Researcher: How can a nanobody grip a site that mixes hydrophobic patches, charged helix residues and an exposed strand edge? The target is the bacterial toxin RelE.

Target: MWTLKLSPSAEKFYESLTGKHKNQMAHGFDRLVQNPYIGKMLKGDLRGYWSYRVGVYRIIYVIRQTEIIVEVLRIQHRKEVYEKFRR

Starting nanobody: QVQLQESGGGLVQAGGSLRLSCAASGNIFIILVMGWYRQAPGKEREFVASILLGGDTKYADSVKGRFTISRDNAKNTVYLQMNSLKPEDTAVYYCAVGPAVRFGSDPDYDYWGQGTQVTVSS

Modeller: It has to match both side chains and backbone. All structures and outcomes here are computational predictions, not measurements. Numbering runs sequentially along each chain, and edits are always in the binder.

Researcher: In CDR2, L53 packs against target Y14 and A26, and its backbone hydrogen-bonds to D30. Would L53I tighten or loosen the grip?

Modeller: Loosen it, the predictions say. Isoleucine reaches target F29 but loses the hydrogen bond, and binder F29 leaves target L6 and E11. Branching beside the backbone may unsettle this loop.

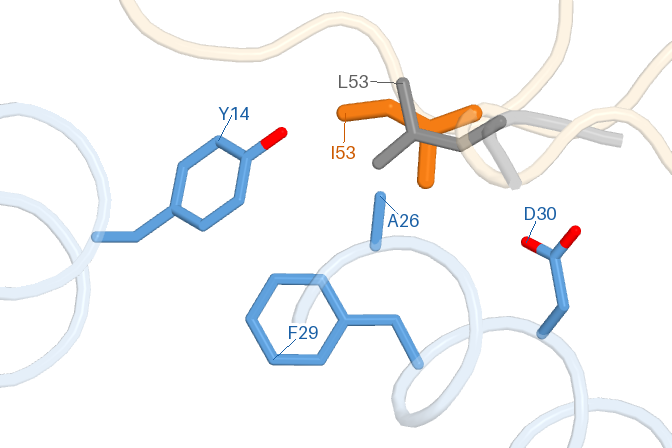
L53I near target Y14, A26, F29 and D30, with the old side chain gray, the new orange and the target blue. Each close-up shows one of several predicted models, with close polar atoms joined by dashes; the text follows the consensus of the predictions, so the two can differ.

Researcher: Binder I30 touches target Y14, R102 forms a salt bridge with E11, F103 contacts K5, L6, S7, E71 and L73, and S105 grazes K5. Do I30V, R102Y, F103W and S105T reduce affinity?

Modeller: Yes, predicted affinity falls sharply, and no reliable pose emerges. Losing the charge pair or enlarging the ring could contribute.

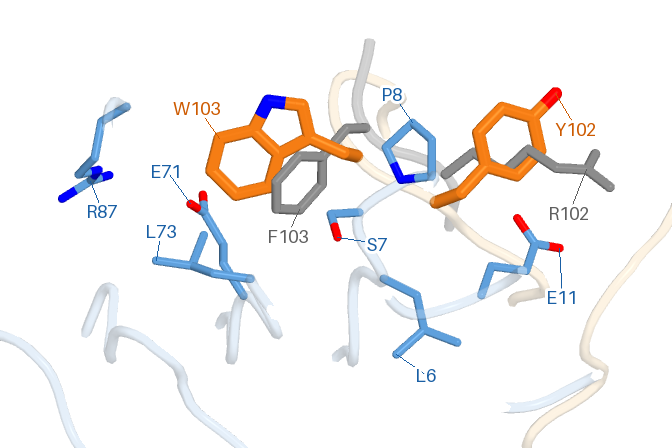
F103W and R102Y near target L6, E11, E71 and L73.

Researcher: Binder F29 rests on target L6 and E11, and L52 on M1, D30 and Q34. Are F29E, L52I, F103L and S105G likely to hurt?

Modeller: Yes, likely badly: the binder cannot be placed with confidence. Glutamate might repel target E11, but no edit is isolated.

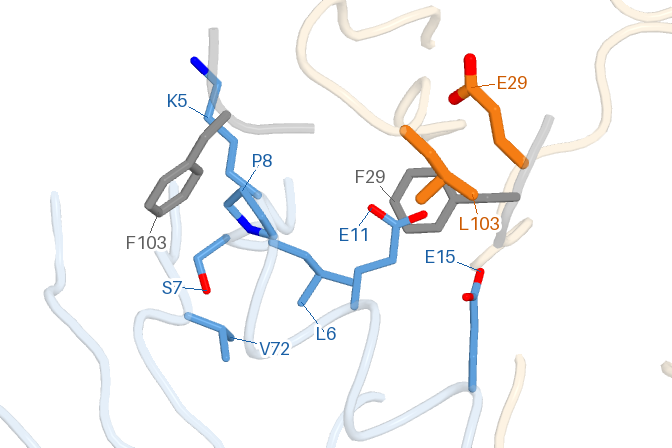
F103L and F29E overlaid on the parent's pose, near target K5, L6 and E11.

Researcher: Binder V101 packs against target K5 and pairs with the backbone of L4 and L6. Do L53R, V101I, F103I and S105D strengthen binding?

Modeller: No, predicted binding gets far weaker, again without a dependable pose. Three contacting side chains change together, so the cause is unclear.

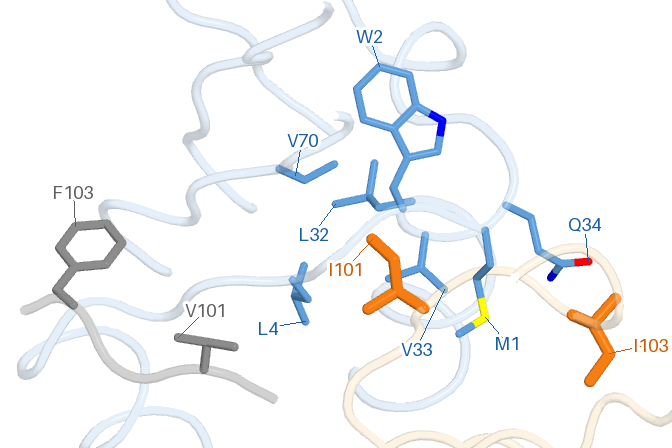
F103I and V101I overlaid on the parent's pose, with target M1, L4 and V33.

Researcher: P99, in CDR3, makes no lasting target contact. Would P99Q tighten or loosen the grip?

Modeller: It is predicted to tighten it, and this design becomes the parent sequence. Glutamine makes no lasting contact either; removing proline's constraint may help the loop settle.

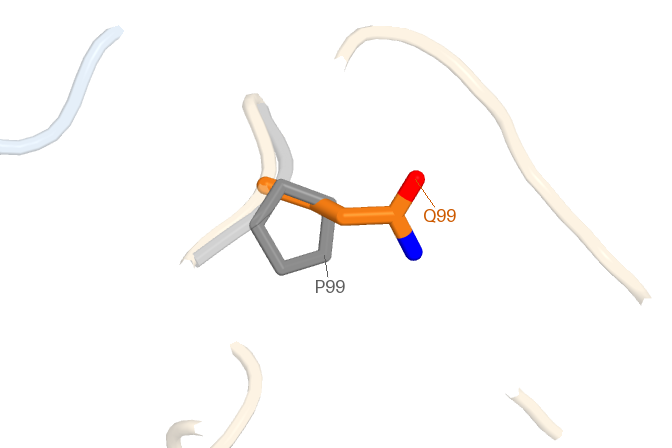
P99Q, with no target residue close enough to draw.

Researcher: Do F29V and F103L, replacing two rings that touch target L6, reduce affinity?

Modeller: Yes, modelled affinity decreases. Neither smaller side chain packs against target L6, and L103 also loses L73. Aromatic bulk may fill this surface better.

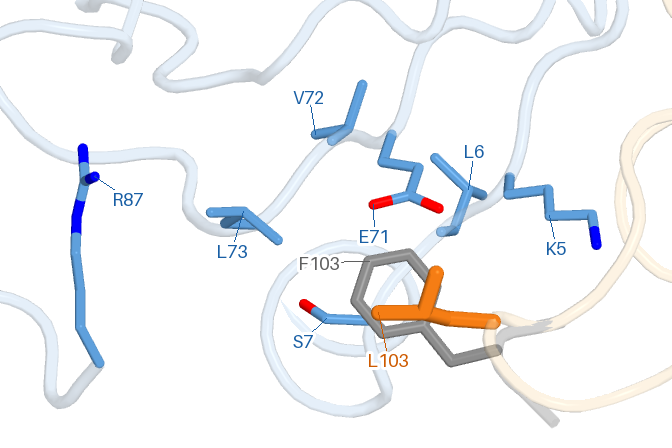
F103L near target K5, L6, E71 and L73.

Researcher: Binder L52 now touches target D30 and Q34, while P107 has no steady partner. Are L52I and P107A likely to hurt?

Modeller: Yes, a large loss is predicted. I52 trades target Q34 for H27, and binder L53 and G55 lose their backbone bonds to D30, suggesting a displaced CDR2.

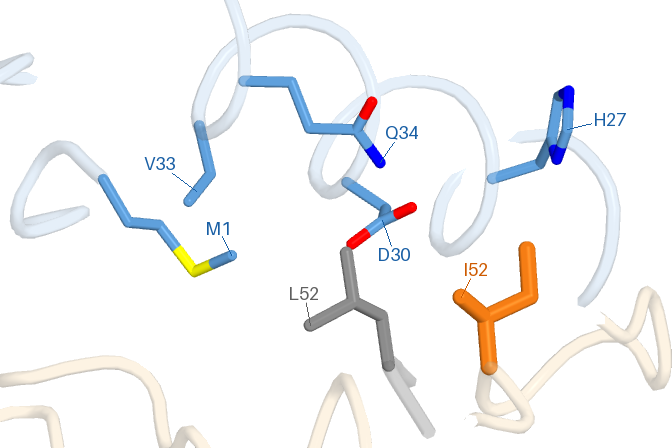
L52I near target H27, D30 and Q34.

Researcher: Binder D56 hydrogen-bonds to target Q34 but sits near the like-charged D30. K58, Q99 and D108 lack steady contacts. Do D56S, K58N, Q99P and D108G strengthen binding?

Modeller: No, computed binding is much weaker. Serine bonds to target D30 and Q34, but binder F29 and V33 lose contacts. Restoring proline may contribute, since its removal helped.

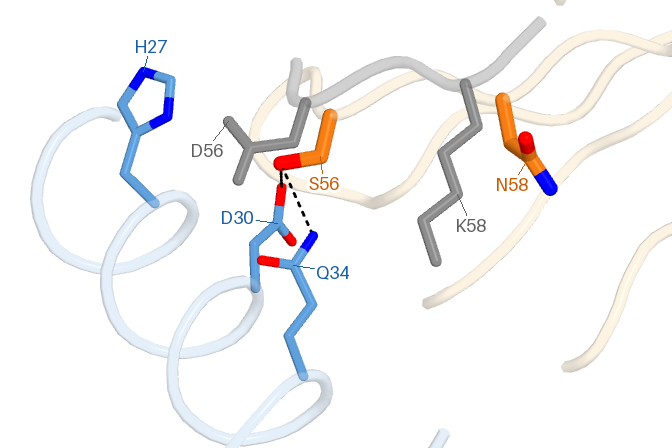
D56S and K58N near target H27, D30 and Q34.

Researcher: Binder F103 lies across the target's strands, and S105's backbone bonds to target K5. Would F103Y with S105Q tighten or loosen the grip?

Modeller: Loosen it, as modelled. Tyrosine adds target P8 and a hydrogen bond to E71, while Q105 loses the K5 bond. That loss may outweigh the gains.

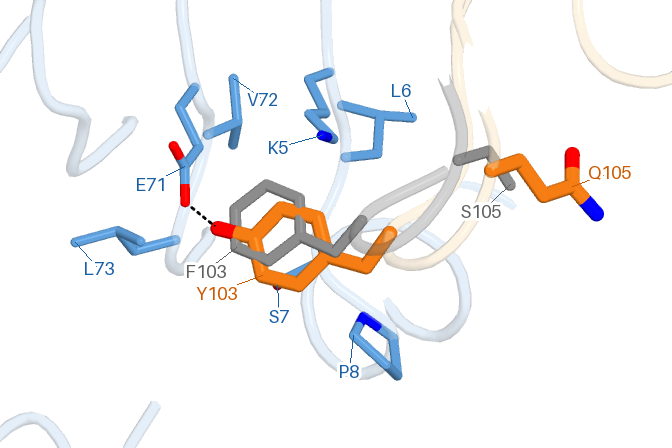
F103Y and S105Q near target K5, P8 and E71.

Researcher: Binder G54's backbone bonds to target H27 and D30, and A100 brushes L4. Do L52I, G54A, A100V and F103Y reduce affinity?

Modeller: Yes, expected affinity drops steeply, with no trustworthy pose. Alanine might strain a turn suited to glycine, though any of these edits could contribute.

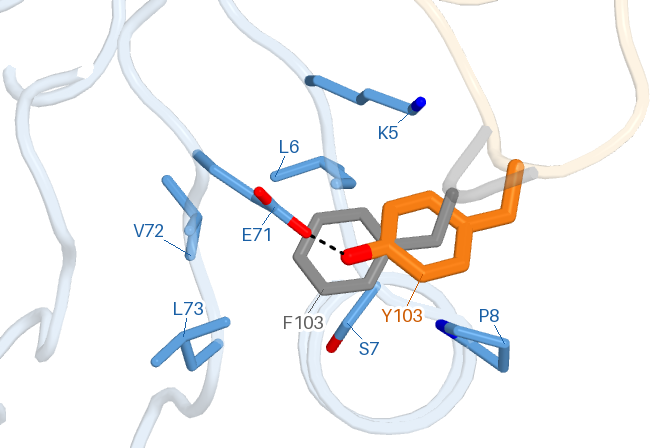
F103Y near target K5, L6, P8 and E71.

Researcher: Is L52I alone, beside target D30 and Q34, likely to hurt?

Modeller: Yes, likely severely, and no convincing pose remains. Both side chains are hydrophobic and equal in size, so shape probably matters. This edit could account for much of the loss in earlier designs carrying it.

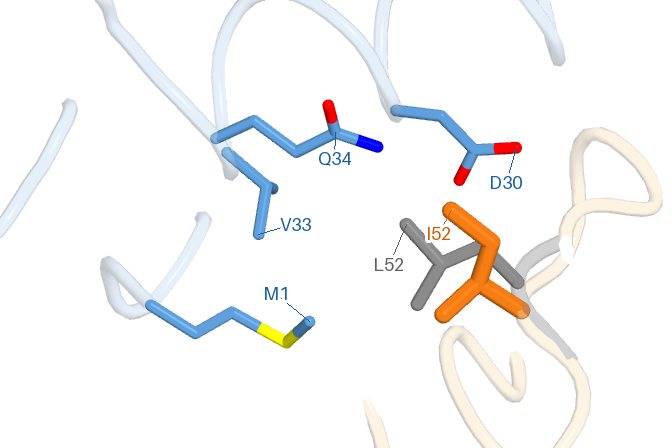
L52I near target M1, D30, V33 and Q34.

Researcher: Binder L53 touches target A26 and bonds to D30, while D56 still faces that aspartate. Do L53I and D56S together strengthen binding?

Modeller: Yes, predicted binding strengthens, and both enter the parent sequence. I53 keeps those contacts, and S56 bonds to target D30 through backbone and side chain. Relieving repulsion is a plausible reason, though serine is not isolated and both edits appear in weaker designs.

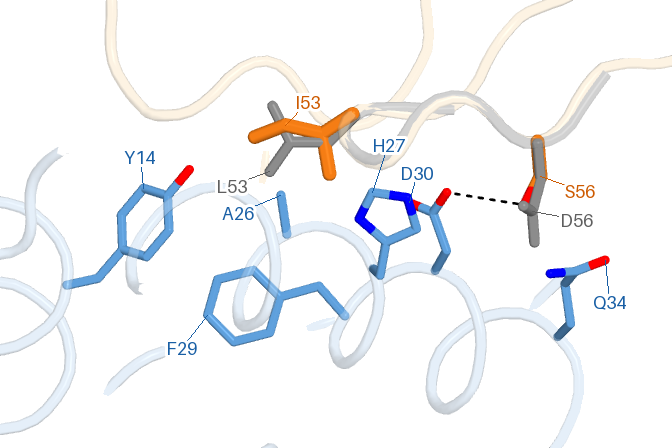
L53I and D56S near target A26, D30 and Q34.

Researcher: Binder V101 still pairs with target L4 and L6 and touches K5. Would V101L tighten or loosen the grip?

Modeller: It is expected to loosen it. The pose shifts, leucine packs against target L4, F29 and V33, and the L6 backbone bond disappears. In this setting, the longer side chain seems to disrupt strand pairing.

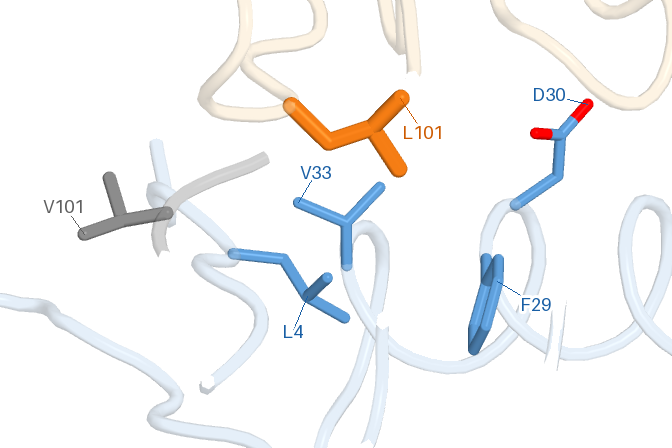
V101L near target L4, F29 and V33, with the old binder overlaid on the new pose.

Researcher: Binder S56 hydrogen-bonds to target D30. Does S56I reduce affinity?

Modeller: Yes, predicted affinity decreases greatly. Isoleucine packs against target D30 and Q34 but cannot replace the hydroxyl's bond. The pose moves, and binder I53 loses its D30 bond too. A small polar residue seems better suited here.

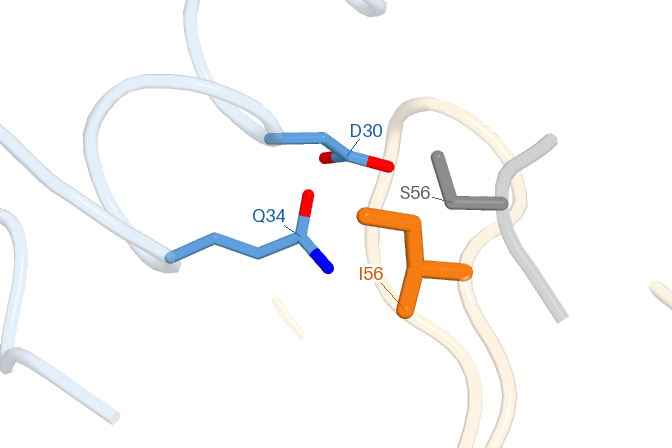
S56I near target D30 and Q34.

Researcher: Binder L32 touches target L4 and V33, V101 pairs with the strand, and G98 and D108 have no steady partners. Are L32V, G98R, V101L and D108V likely to hurt?

Modeller: No, they are predicted to help, and all join the parent sequence. R98 hydrogen-bonds to target T3, which V108 and L101 pack against. L101 now retains the backbone bonds to L4 and L6. Perhaps the smaller V32 makes room, but credit belongs to the combination.

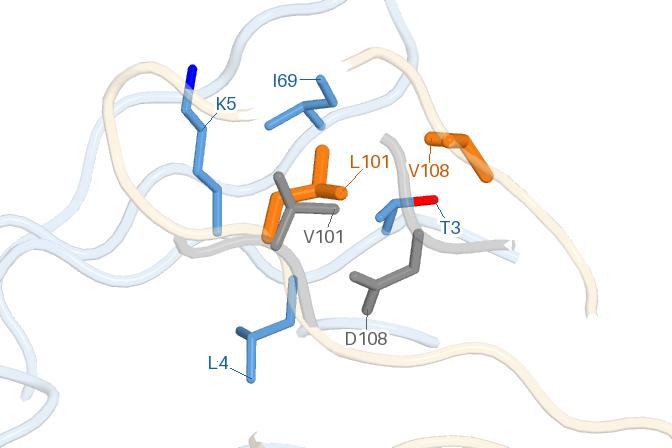
V101L and D108V near target T3, L4, K5 and I69.

Researcher: Binder F29 packs against target L6 and E11. Does F29G strengthen binding?

Modeller: No, predicted binding stays about the same, so the parent sequence stands. Glycine loses those contacts, but binder I30 reaches target E11 and I53 reaches target F29, possibly compensating.

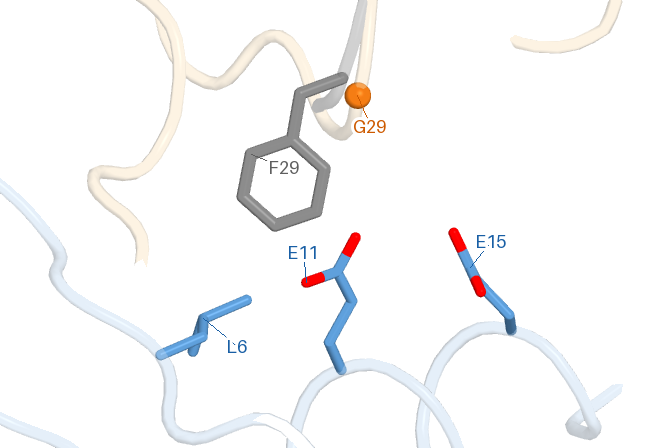
F29G near target L6, E11 and E15.

Researcher: Which design is best overall?

Modeller: The one carrying L32V, L53I, D56S, G98R, P99Q, V101L and D108V. It is predicted to bind far better than the start, with a confidently modelled interface.

Final sequence: QVQLQESGGGLVQAGGSLRLSCAASGNIFIIVVMGWYRQAPGKEREFVASILIGGSTKYADSVKGRFTISRDNAKNTVYLQMNSLKPEDTAVYYCAVRQALRFGSDPVYDYWGQGTQVTVSS

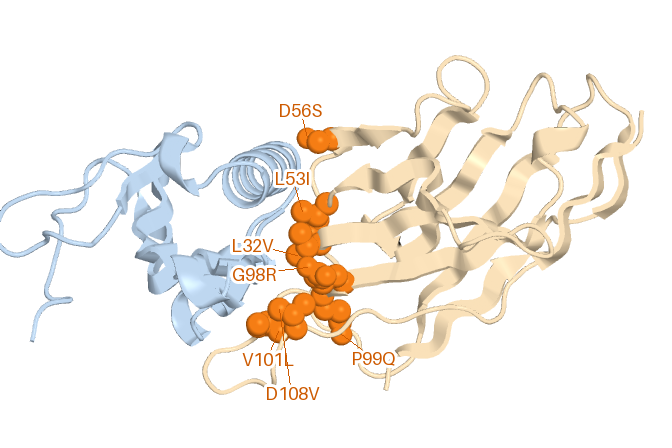
The final complex, with the target pale blue, the binder pale orange and changed side chains as orange spheres.

Researcher: What does this target want from a binder?

Modeller: The predictions favor CDR3 backbone pairing with target L4 and L6 through binder positions 101 and 103. They favor phenylalanine at 103 and retain R102 opposite target E11, although neither is varied alone. Leucine at 101 suits only in combination, here with V32, R98 and V108, the last two engaging target T3. At 99, glutamine is preferred to proline.

In CDR2, they favor leucine at 52, a hydrophobic residue at 53, and backbone bonds from 53 through 56 to target D30, keeping both glycines and adding a small hydroxyl at 56. The binder's F29 ring appears dispensable in the final setting. They disfavor isoleucine at 52 or 56, probably an acid facing target D30, and extra packing gained at the cost of backbone hydrogen bonds.